The target is a small phage protein from Enterobacterales. Its binding site is mostly helical, with adjoining loops, and mixes aromatic side chains with many acidic ones.

Target sequence: MAKSPMKLMLRAWNKELKNPEWGMGNRKHRKACARDFAGASIETDADIPNQAEADDRLAEELTYWTD

The binder is a nanobody with three binding loops, CDR1 to CDR3, and it starts as: EVQLVESGGGLVQPGGSLRLSCAASGFTDNNYAMYWVRQAPGKGLEWVATISPDGSDTYYVDSVKGRFTISRDNAKKSLYLQMNSLRAEDTAVYYCARVGVYEDPSTGRKRTRPYRGQGTLVTVSS

Backbone model:
Amino acid sequence: MAKSPMKLMLRAWNKELKNPEWGMGNRKHRKACARDFAGASIETDADIPNQAEADDRLAEELTYWTD
Amino acid sequence: EVQLVESGGGLVQPGGSLRLSCAASGFTDNNYAMYWVRQAPGKGLEWVATISPDGSDTYYVDSVKGRFTISRDNAKKSLYLQMNSLRAEDTAVYYCARVGVYEDPSTGRKRTRPYRGQGTLVTVSS
Repeated sequence: MAKSPMKLMLRAWNKELKNPEWGMGNRKHRKACARDFAGASIETDADIPNQAEADDRLAEELTYWTD
Repeated sequence: EVQLVESGGGLVQPGGSLRLSCAASGFTDNNYAMYWVRQAPGKGLEWVATISPDGSDTYYVDSVKGRFTISRDNAKKSLYLQMNSLRAEDTAVYYCARVGVYEDPSTGRKRTRPYRGQGTLVTVSS
């Protein structure tokens, strides 16, 4: 059963935001940020058919998070 | 062209209050949450507060809950942080942040991009 693009991106972002470099120790806060970030990912391009593609998409997007 | 500019930082005594402001310019939408993130001297980033796009939901790190209030004025494209009962551990550079969508003119692709200001320093010292 295929998961929605939003669900796939949420899984990727939730995993990434557990990285302590983000400083998001509060679980509720972290999940709220993941929803915002994943929503933005889907709004730009929702062609995300599986978890491997979602993880690749996240890796690409993270290159924009460096100054 | 796209900018976030924080202001309102300064030196304050413990127990005091400050109100931080963030002016957003160059964004064409209010579709994303906004954040206050702080970095204490020699420490990593801490995501302090989050407000939903329409302002109806707010989230705080436990250490500031009940003392800090995040708010936004979408008509003015501004974000605020009211900080009360300040403590020495609140000393940090405070950054305003959000994500946005832009179209890369070289490729034509739309991408998600984070934006963060230069920060405003808050020093809480007795």

Residues are numbered sequentially along each chain, not by an antibody scheme. All structures and binding changes here are computed, not measured in the lab. Each round makes one swap in the running best, and only predicted improvements carry forward.

## Round 1: Tyr35 to Val

The Tyr35 to Val variant is predicted to lose affinity. In CDR1, the tyrosine rests against the target's Cys33, Asp36 and Phe37 and hydrogen-bonds to Asp36. Valine may be too short for this space, though the variant yields no reliable structure to check.

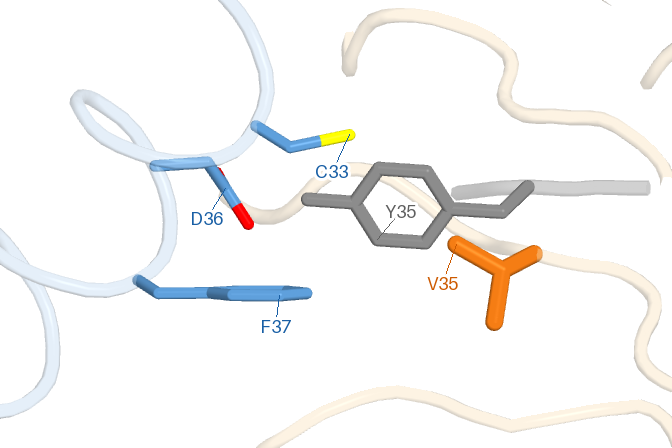
Tyr35 to Val, with the old side chain gray, the new one orange, and target residues Cys33, Asp36 and Phe37 blue. Dashes in these pictures mark polar contacts in a single prediction; the text counts only contacts that most of the models share.

## Round 2: Tyr59 to Ala

Given Tyr59 to Ala, the nanobody is expected to bind worse. This CDR2 tyrosine covers the target's His29 and Ala32. Alanine plausibly offers too little surface, but its complex is too uncertain to inspect.

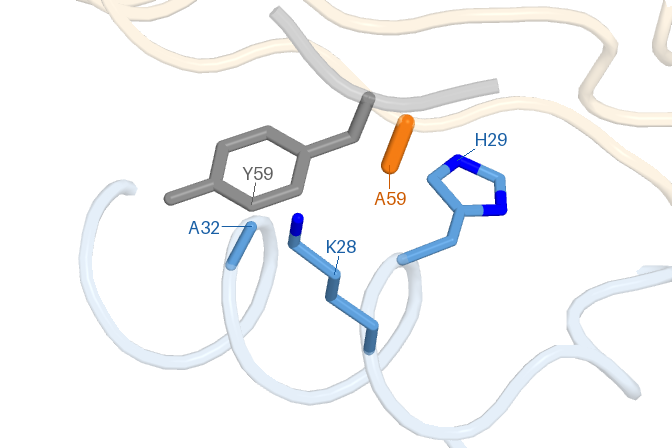
Tyr59 to Ala beside target Lys28, His29 and Ala32.

## Round 3: Tyr35 to Phe

Next is Tyr35 to Phe, whose modelled binding is weaker than the running best's. The ring stays, but the hydroxyl that bonds to target Asp36 goes. Without a dependable structure, we can only infer that a rigid ring here needs that bond.

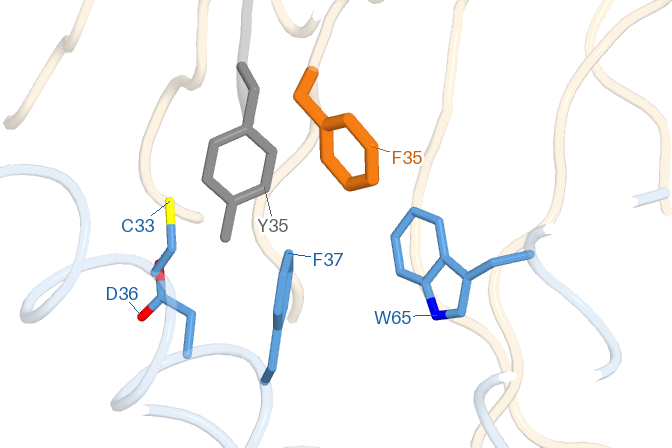
Tyr35 to Phe near target Cys33, Asp36, Phe37 and Trp65.

## Round 4: Pro114 to Leu

The Pro114 to Leu variant gains predicted affinity and becomes the running best. Both residues lie against target Trp65, but their CDR3 neighbors shift. The binder's Arg111 and Thr112 now reach target Glu61, and Thr112 trades a hydrogen bond with the target's Ala40 backbone for one with Glu61. Removing proline may let the loop settle better.

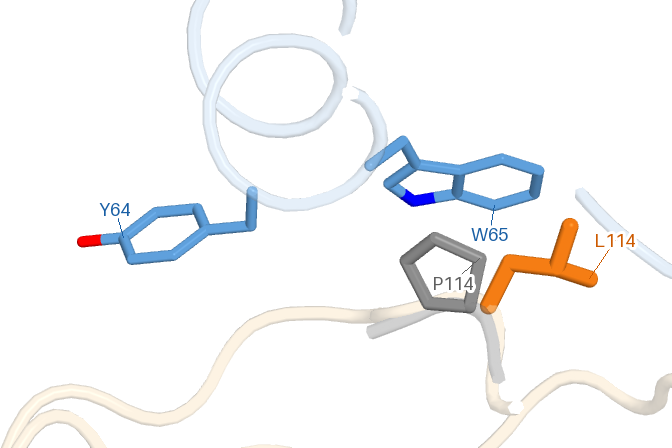
Pro114 to Leu beside target Tyr64 and Trp65.

## Round 5: Tyr59 to Glu

With Tyr59 to Glu, the nanobody is expected to bind about as well. Glutamate still touches target Lys28 and His29 but loses Ala32, while the binder's framework Trp47 adds a backbone hydrogen bond to target Gly23. The ring seems dispensable here.

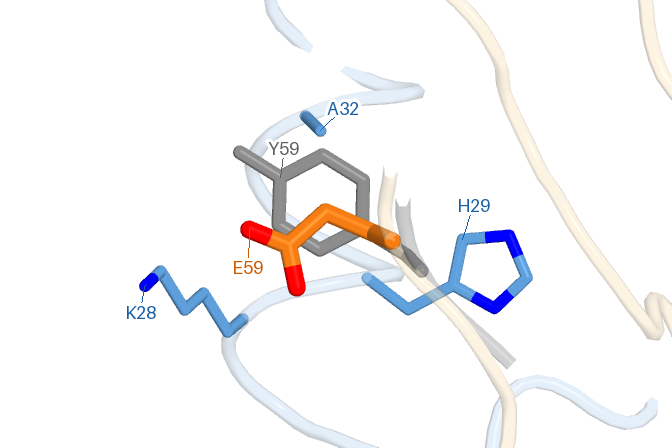
Tyr59 to Glu with target Lys28, His29 and Ala32.

## Round 6: Ala33 to Tyr

For Ala33 to Tyr, computed binding is on par with the running best. This CDR1 position hydrogen-bonds to target Asp36 through its backbone, which either residue can do. The ring adds contact with target Ala32, to no evident benefit.

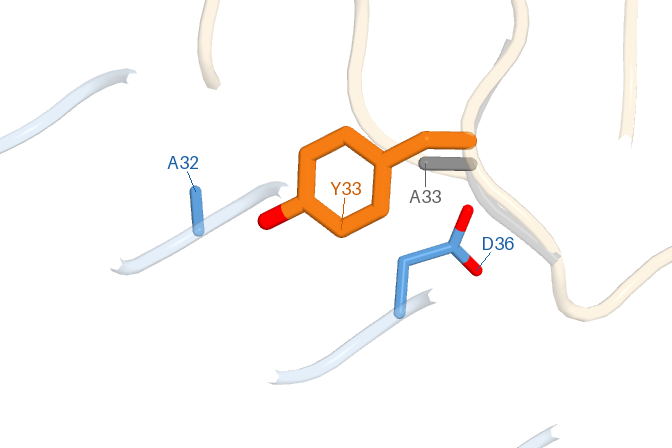
Ala33 to Tyr near target Ala32 and Asp36.

## Round 7: Arg113 to Asn

The Arg113 to Asn variant is predicted to keep the running best's affinity. CDR3 loses a salt bridge to target Asp67, and asparagine only grazes target Tyr64 and Trp65. That charge pair, at the very end of the target chain, may contribute little.

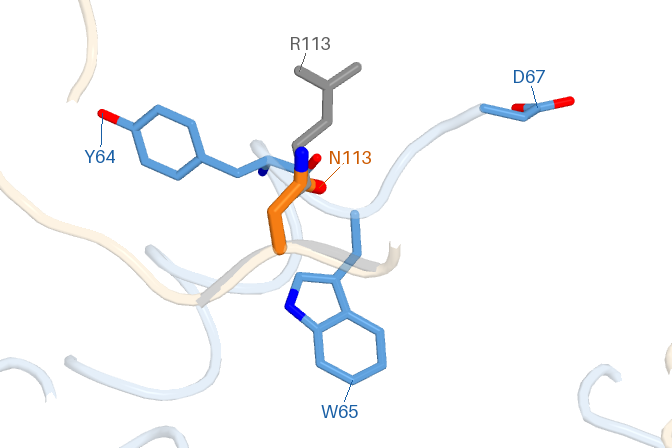
Arg113 to Asn with target Tyr64, Trp65 and Asp67.

## Round 8: Tyr59 to Thr

Swap Tyr59 to Thr, and the nanobody is expected to bind no differently. Threonine preserves contact with target Lys28, His29 and Ala32. It also hydrogen-bonds to His29, but the binder's Thr50 loses its own bond there, so the exchange may cancel out.

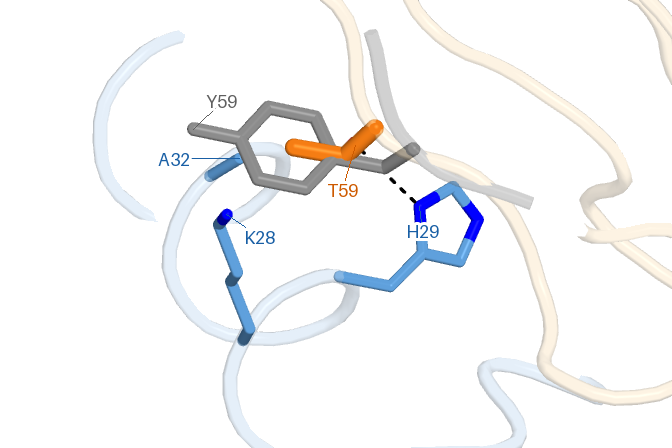
Tyr59 to Thr beside target Lys28, His29 and Ala32.

## Round 9: Tyr32 to His

For Tyr32 to His, modelled binding is stronger, and the swap carries forward. In CDR1, tyrosine touches target Asp36 and Ala40 and hydrogen-bonds to Glu43. Histidine keeps all this, nestles against Glu43 and adds a hydrogen bond to Asp36. Its compact ring, with two nitrogens, seems suited to bridging the two acids.

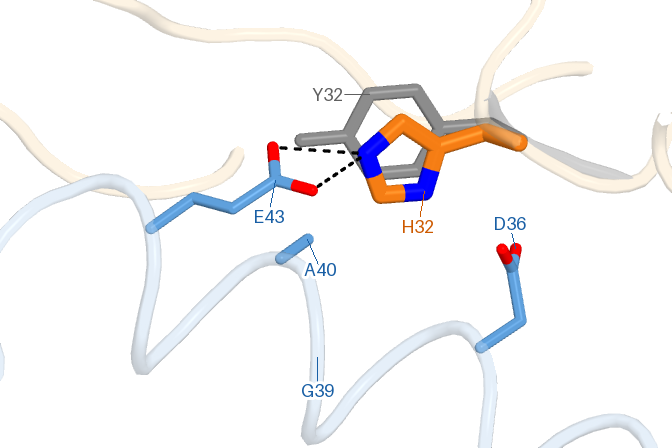
Tyr32 to His with target Asp36, Gly39, Ala40 and Glu43.

## Round 10: Leu114 to Tyr

The Leu114 to Tyr variant is predicted to lose affinity. Tyrosine still meets target Trp65, but the binder's Trp47, Thr112 and Arg113 lose hydrogen bonds to target Trp22, Trp65 and Tyr64, respectively. The larger ring may nudge the interface out of alignment.

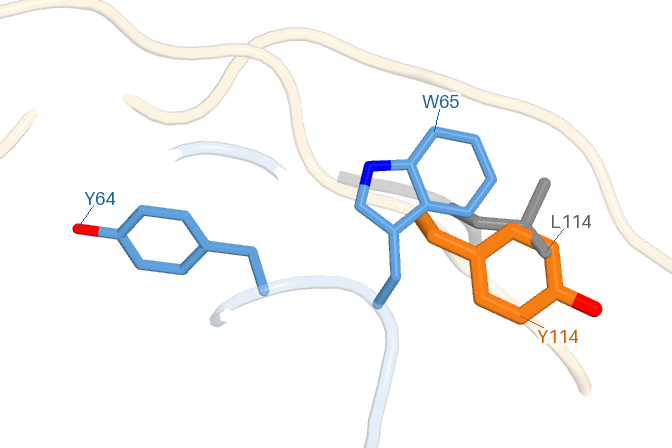
Leu114 to Tyr near target Tyr64 and Trp65.

## Round 11: Thr112 to Phe

Given Thr112 to Phe, the nanobody is expected to bind much as before. Phenylalanine keeps contact with target Ala40, Ser41 and Glu61 and spreads onto Trp13, Thr44 and Trp65. Hydrogen bonds to Glu61 and Trp65 disappear, perhaps offsetting the added surface.

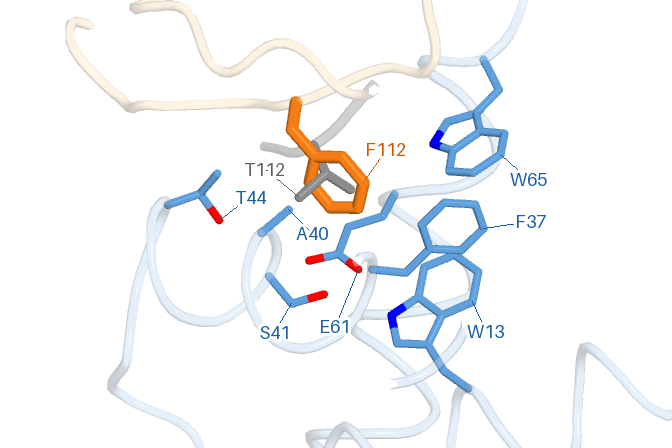
Thr112 to Phe among target Trp13, Ala40, Ser41, Thr44, Glu61 and Trp65.

## Round 12: Arg109 to Ile

With Arg109 to Ile, computed binding is level with the running best. A CDR3 salt bridge to target Glu60 gives way to a glancing touch. The binder's Arg111 also pairs with Glu60, which may make Arg109 redundant.

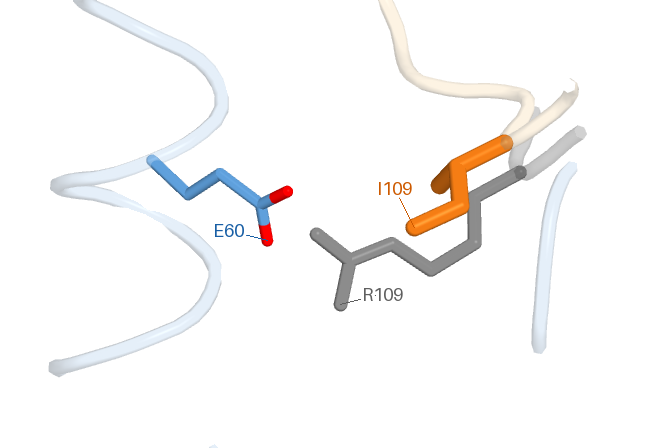
Arg109 to Ile beside target Glu60.

## Round 13: Tyr35 to Met

The Tyr35 to Met variant roughly holds its predicted affinity. Methionine retains target Phe37 but loses Cys33 and the Asp36 hydrogen bond, while the binder's Thr50 picks up Cys33. So that bond is not essential here. A flexible chain may adapt better than valine or phenylalanine, though those swaps belong to an earlier running best.

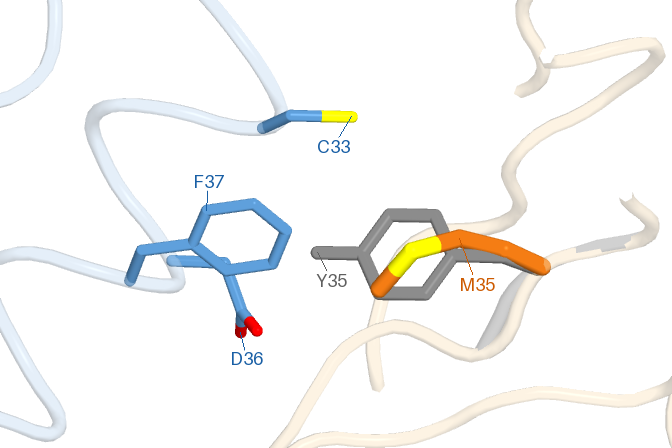
Tyr35 to Met with target Cys33, Asp36 and Phe37.

## Round 14: Val99 to Leu

Swap Val99 to Leu, and expected binding hardly moves. This CDR3 valine already touches target Phe37, Ala40 and Trp65, and leucine adds Asp36. Either hydrophobic side chain appears adequate for this largely nonpolar patch.

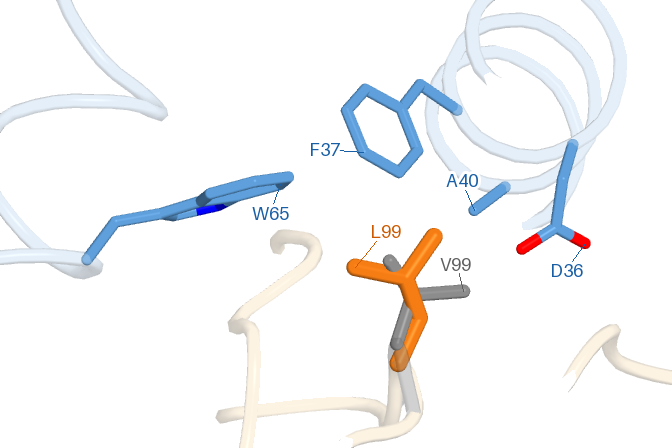
Val99 to Leu near target Asp36, Phe37, Ala40 and Trp65.

## Round 15: Thr112 to Pro

For Thr112 to Pro, modelled binding is stronger, making this the running best. Proline gives up hydrogen bonds to target Glu61 and Trp65 but fits against Thr44 and Trp65 as well as Ala40, Ser41 and Glu61. The binder's Arg113 also settles onto target Trp65 and Thr66. Since phenylalanine covers similar ground without a gain, proline's compact shape or stiffness may be what helps.

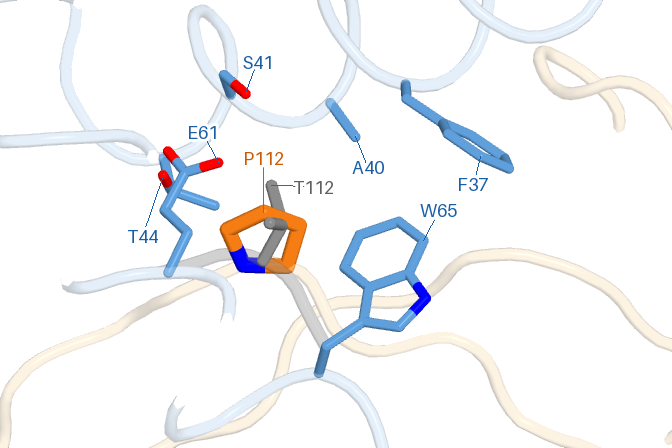
Thr112 to Pro among target Ala40, Ser41, Thr44, Glu61 and Trp65.

## Round 16: His32 to Tyr

The His32 to Tyr variant is predicted to lose affinity. Tyrosine hydrogen-bonds to target Glu43 but not Asp36, and the binder's Tyr102 and Asp104 lose interactions with target Tyr64. The reversal supports the idea that bridging both acids matters.

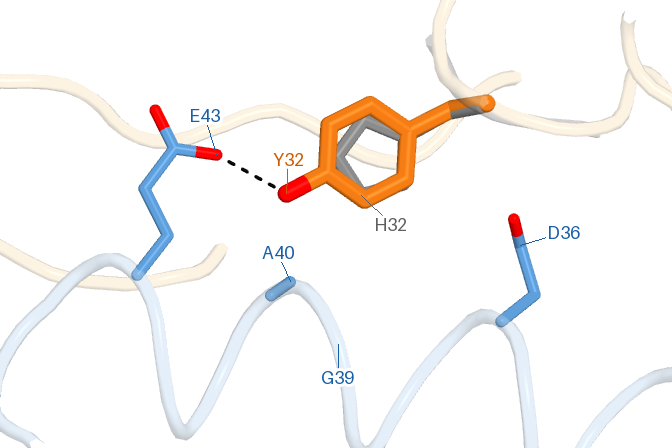
His32 to Tyr beside target Asp36, Gly39, Ala40 and Glu43.

## Round 17: Leu114 to Tyr

Given Leu114 to Tyr, now alongside Pro112, the nanobody is expected to bind far worse. Tyrosine keeps leucine's contact and backbone hydrogen bond with target Trp65 and adds Thr66. However, the binder's Asp62 loses its bond to target Asn26, and its Tyr102 and Asp104 lose interactions with target Tyr64. Again, bulk here seems to unsettle contacts elsewhere.

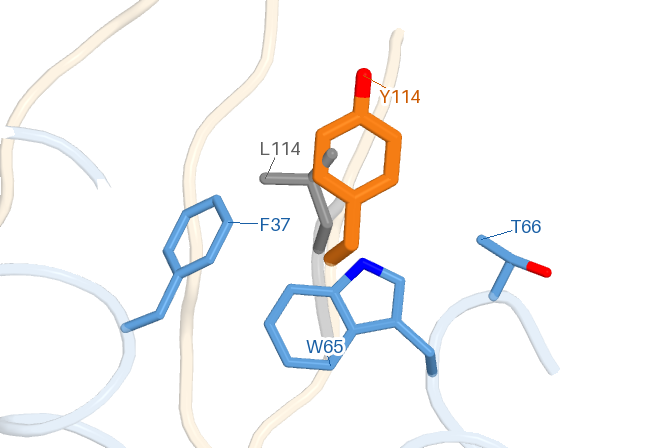
Leu114 to Tyr with target Phe37, Trp65 and Thr66.

## Round 18: Pro112 to Ala

With Pro112 to Ala, computed binding is weaker than the running best's. Alanine restores backbone hydrogen bonds to target Glu61 and Trp65 but rests only against Ala40, and the binder's Leu114 loses its backbone bond to Trp65. Filling this pocket and shaping the loop probably outweigh the recovered bonds.

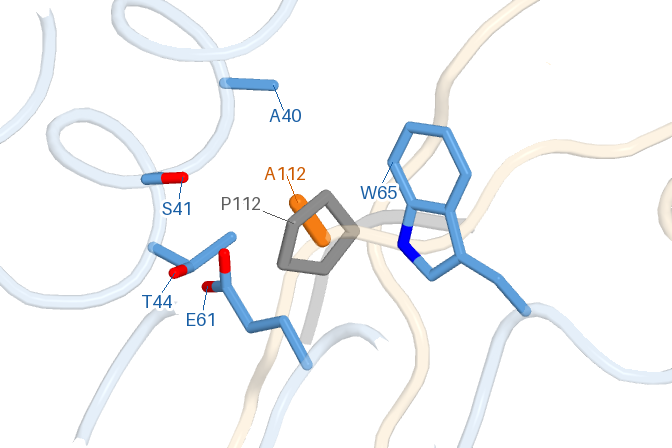
Pro112 to Ala among target Ala40, Ser41, Thr44, Glu61 and Trp65.

## Round 19: Thr107 to Ser

The Thr107 to Ser variant is predicted to keep about the same affinity. Neither residue makes lasting contact with the target from this CDR3 position, so dropping a methyl group plausibly matters little.

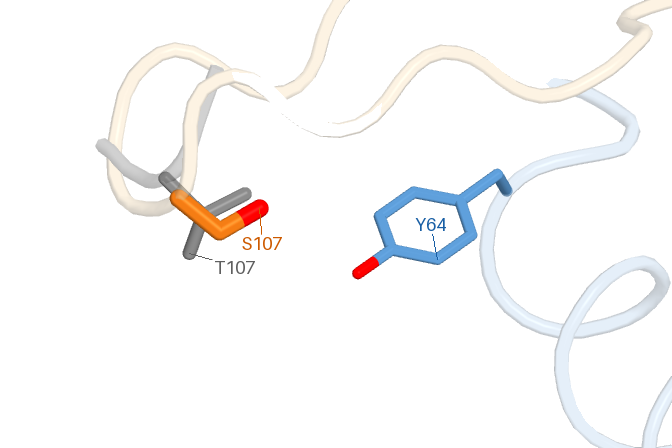
Thr107 to Ser, shown with target Tyr64.

## What this target wants

The best design overall combines Pro114 to Leu, Tyr32 to His and Thr112 to Pro. Its interface is confidently modelled, and its predicted binding is far better than the start's.

Final sequence: EVQLVESGGGLVQPGGSLRLSCAASGFTDNNHAMYWVRQAPGKGLEWVATISPDGSDTYYVDSVKGRFTISRDNAKKSLYLQMNSLRAEDTAVYYCARVGVYEDPSTGRKRPRLYRGQGTLVTVSS

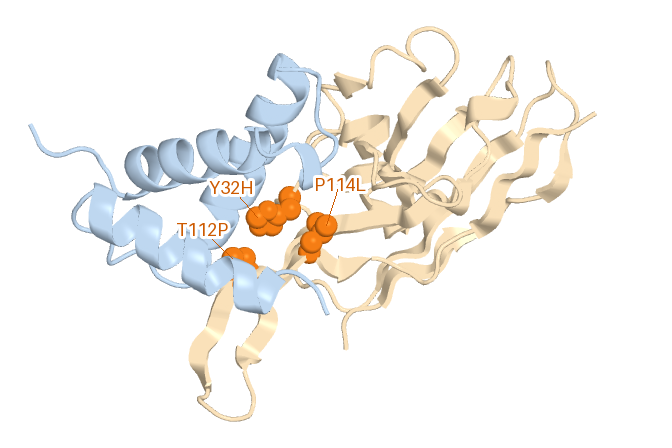
The final complex, with the target pale blue, the binder pale orange, and binder side chains His32, Pro112 and Leu114 as orange spheres.

The predictions favor histidine at binder position 32, bridging target Asp36 and Glu43. In CDR3 they favor proline at 112, tucked among target Ala40, Ser41, Thr44, Glu61 and Trp65, and a medium-sized aliphatic leucine at 114 against Trp65. The binder's framework Trp47, never varied, covers target Trp22, Met24, Cys33 and Phe37.

Other binder positions allow some choice: tyrosine or methionine at 35, tyrosine, threonine or glutamate at 59, and valine or leucine at 99. The salt bridges from Arg109 and Arg113 each appear expendable, despite the acidic site.

The predictions argue against tyrosine at 114, tyrosine at 32 and alanine at 112 and, at least in the starting design, against valine or phenylalanine at 35 and alanine at 59. Extra bulk at 33, 99 or 112 touches more of the target without improving predicted binding, so fit appears to count for more than size.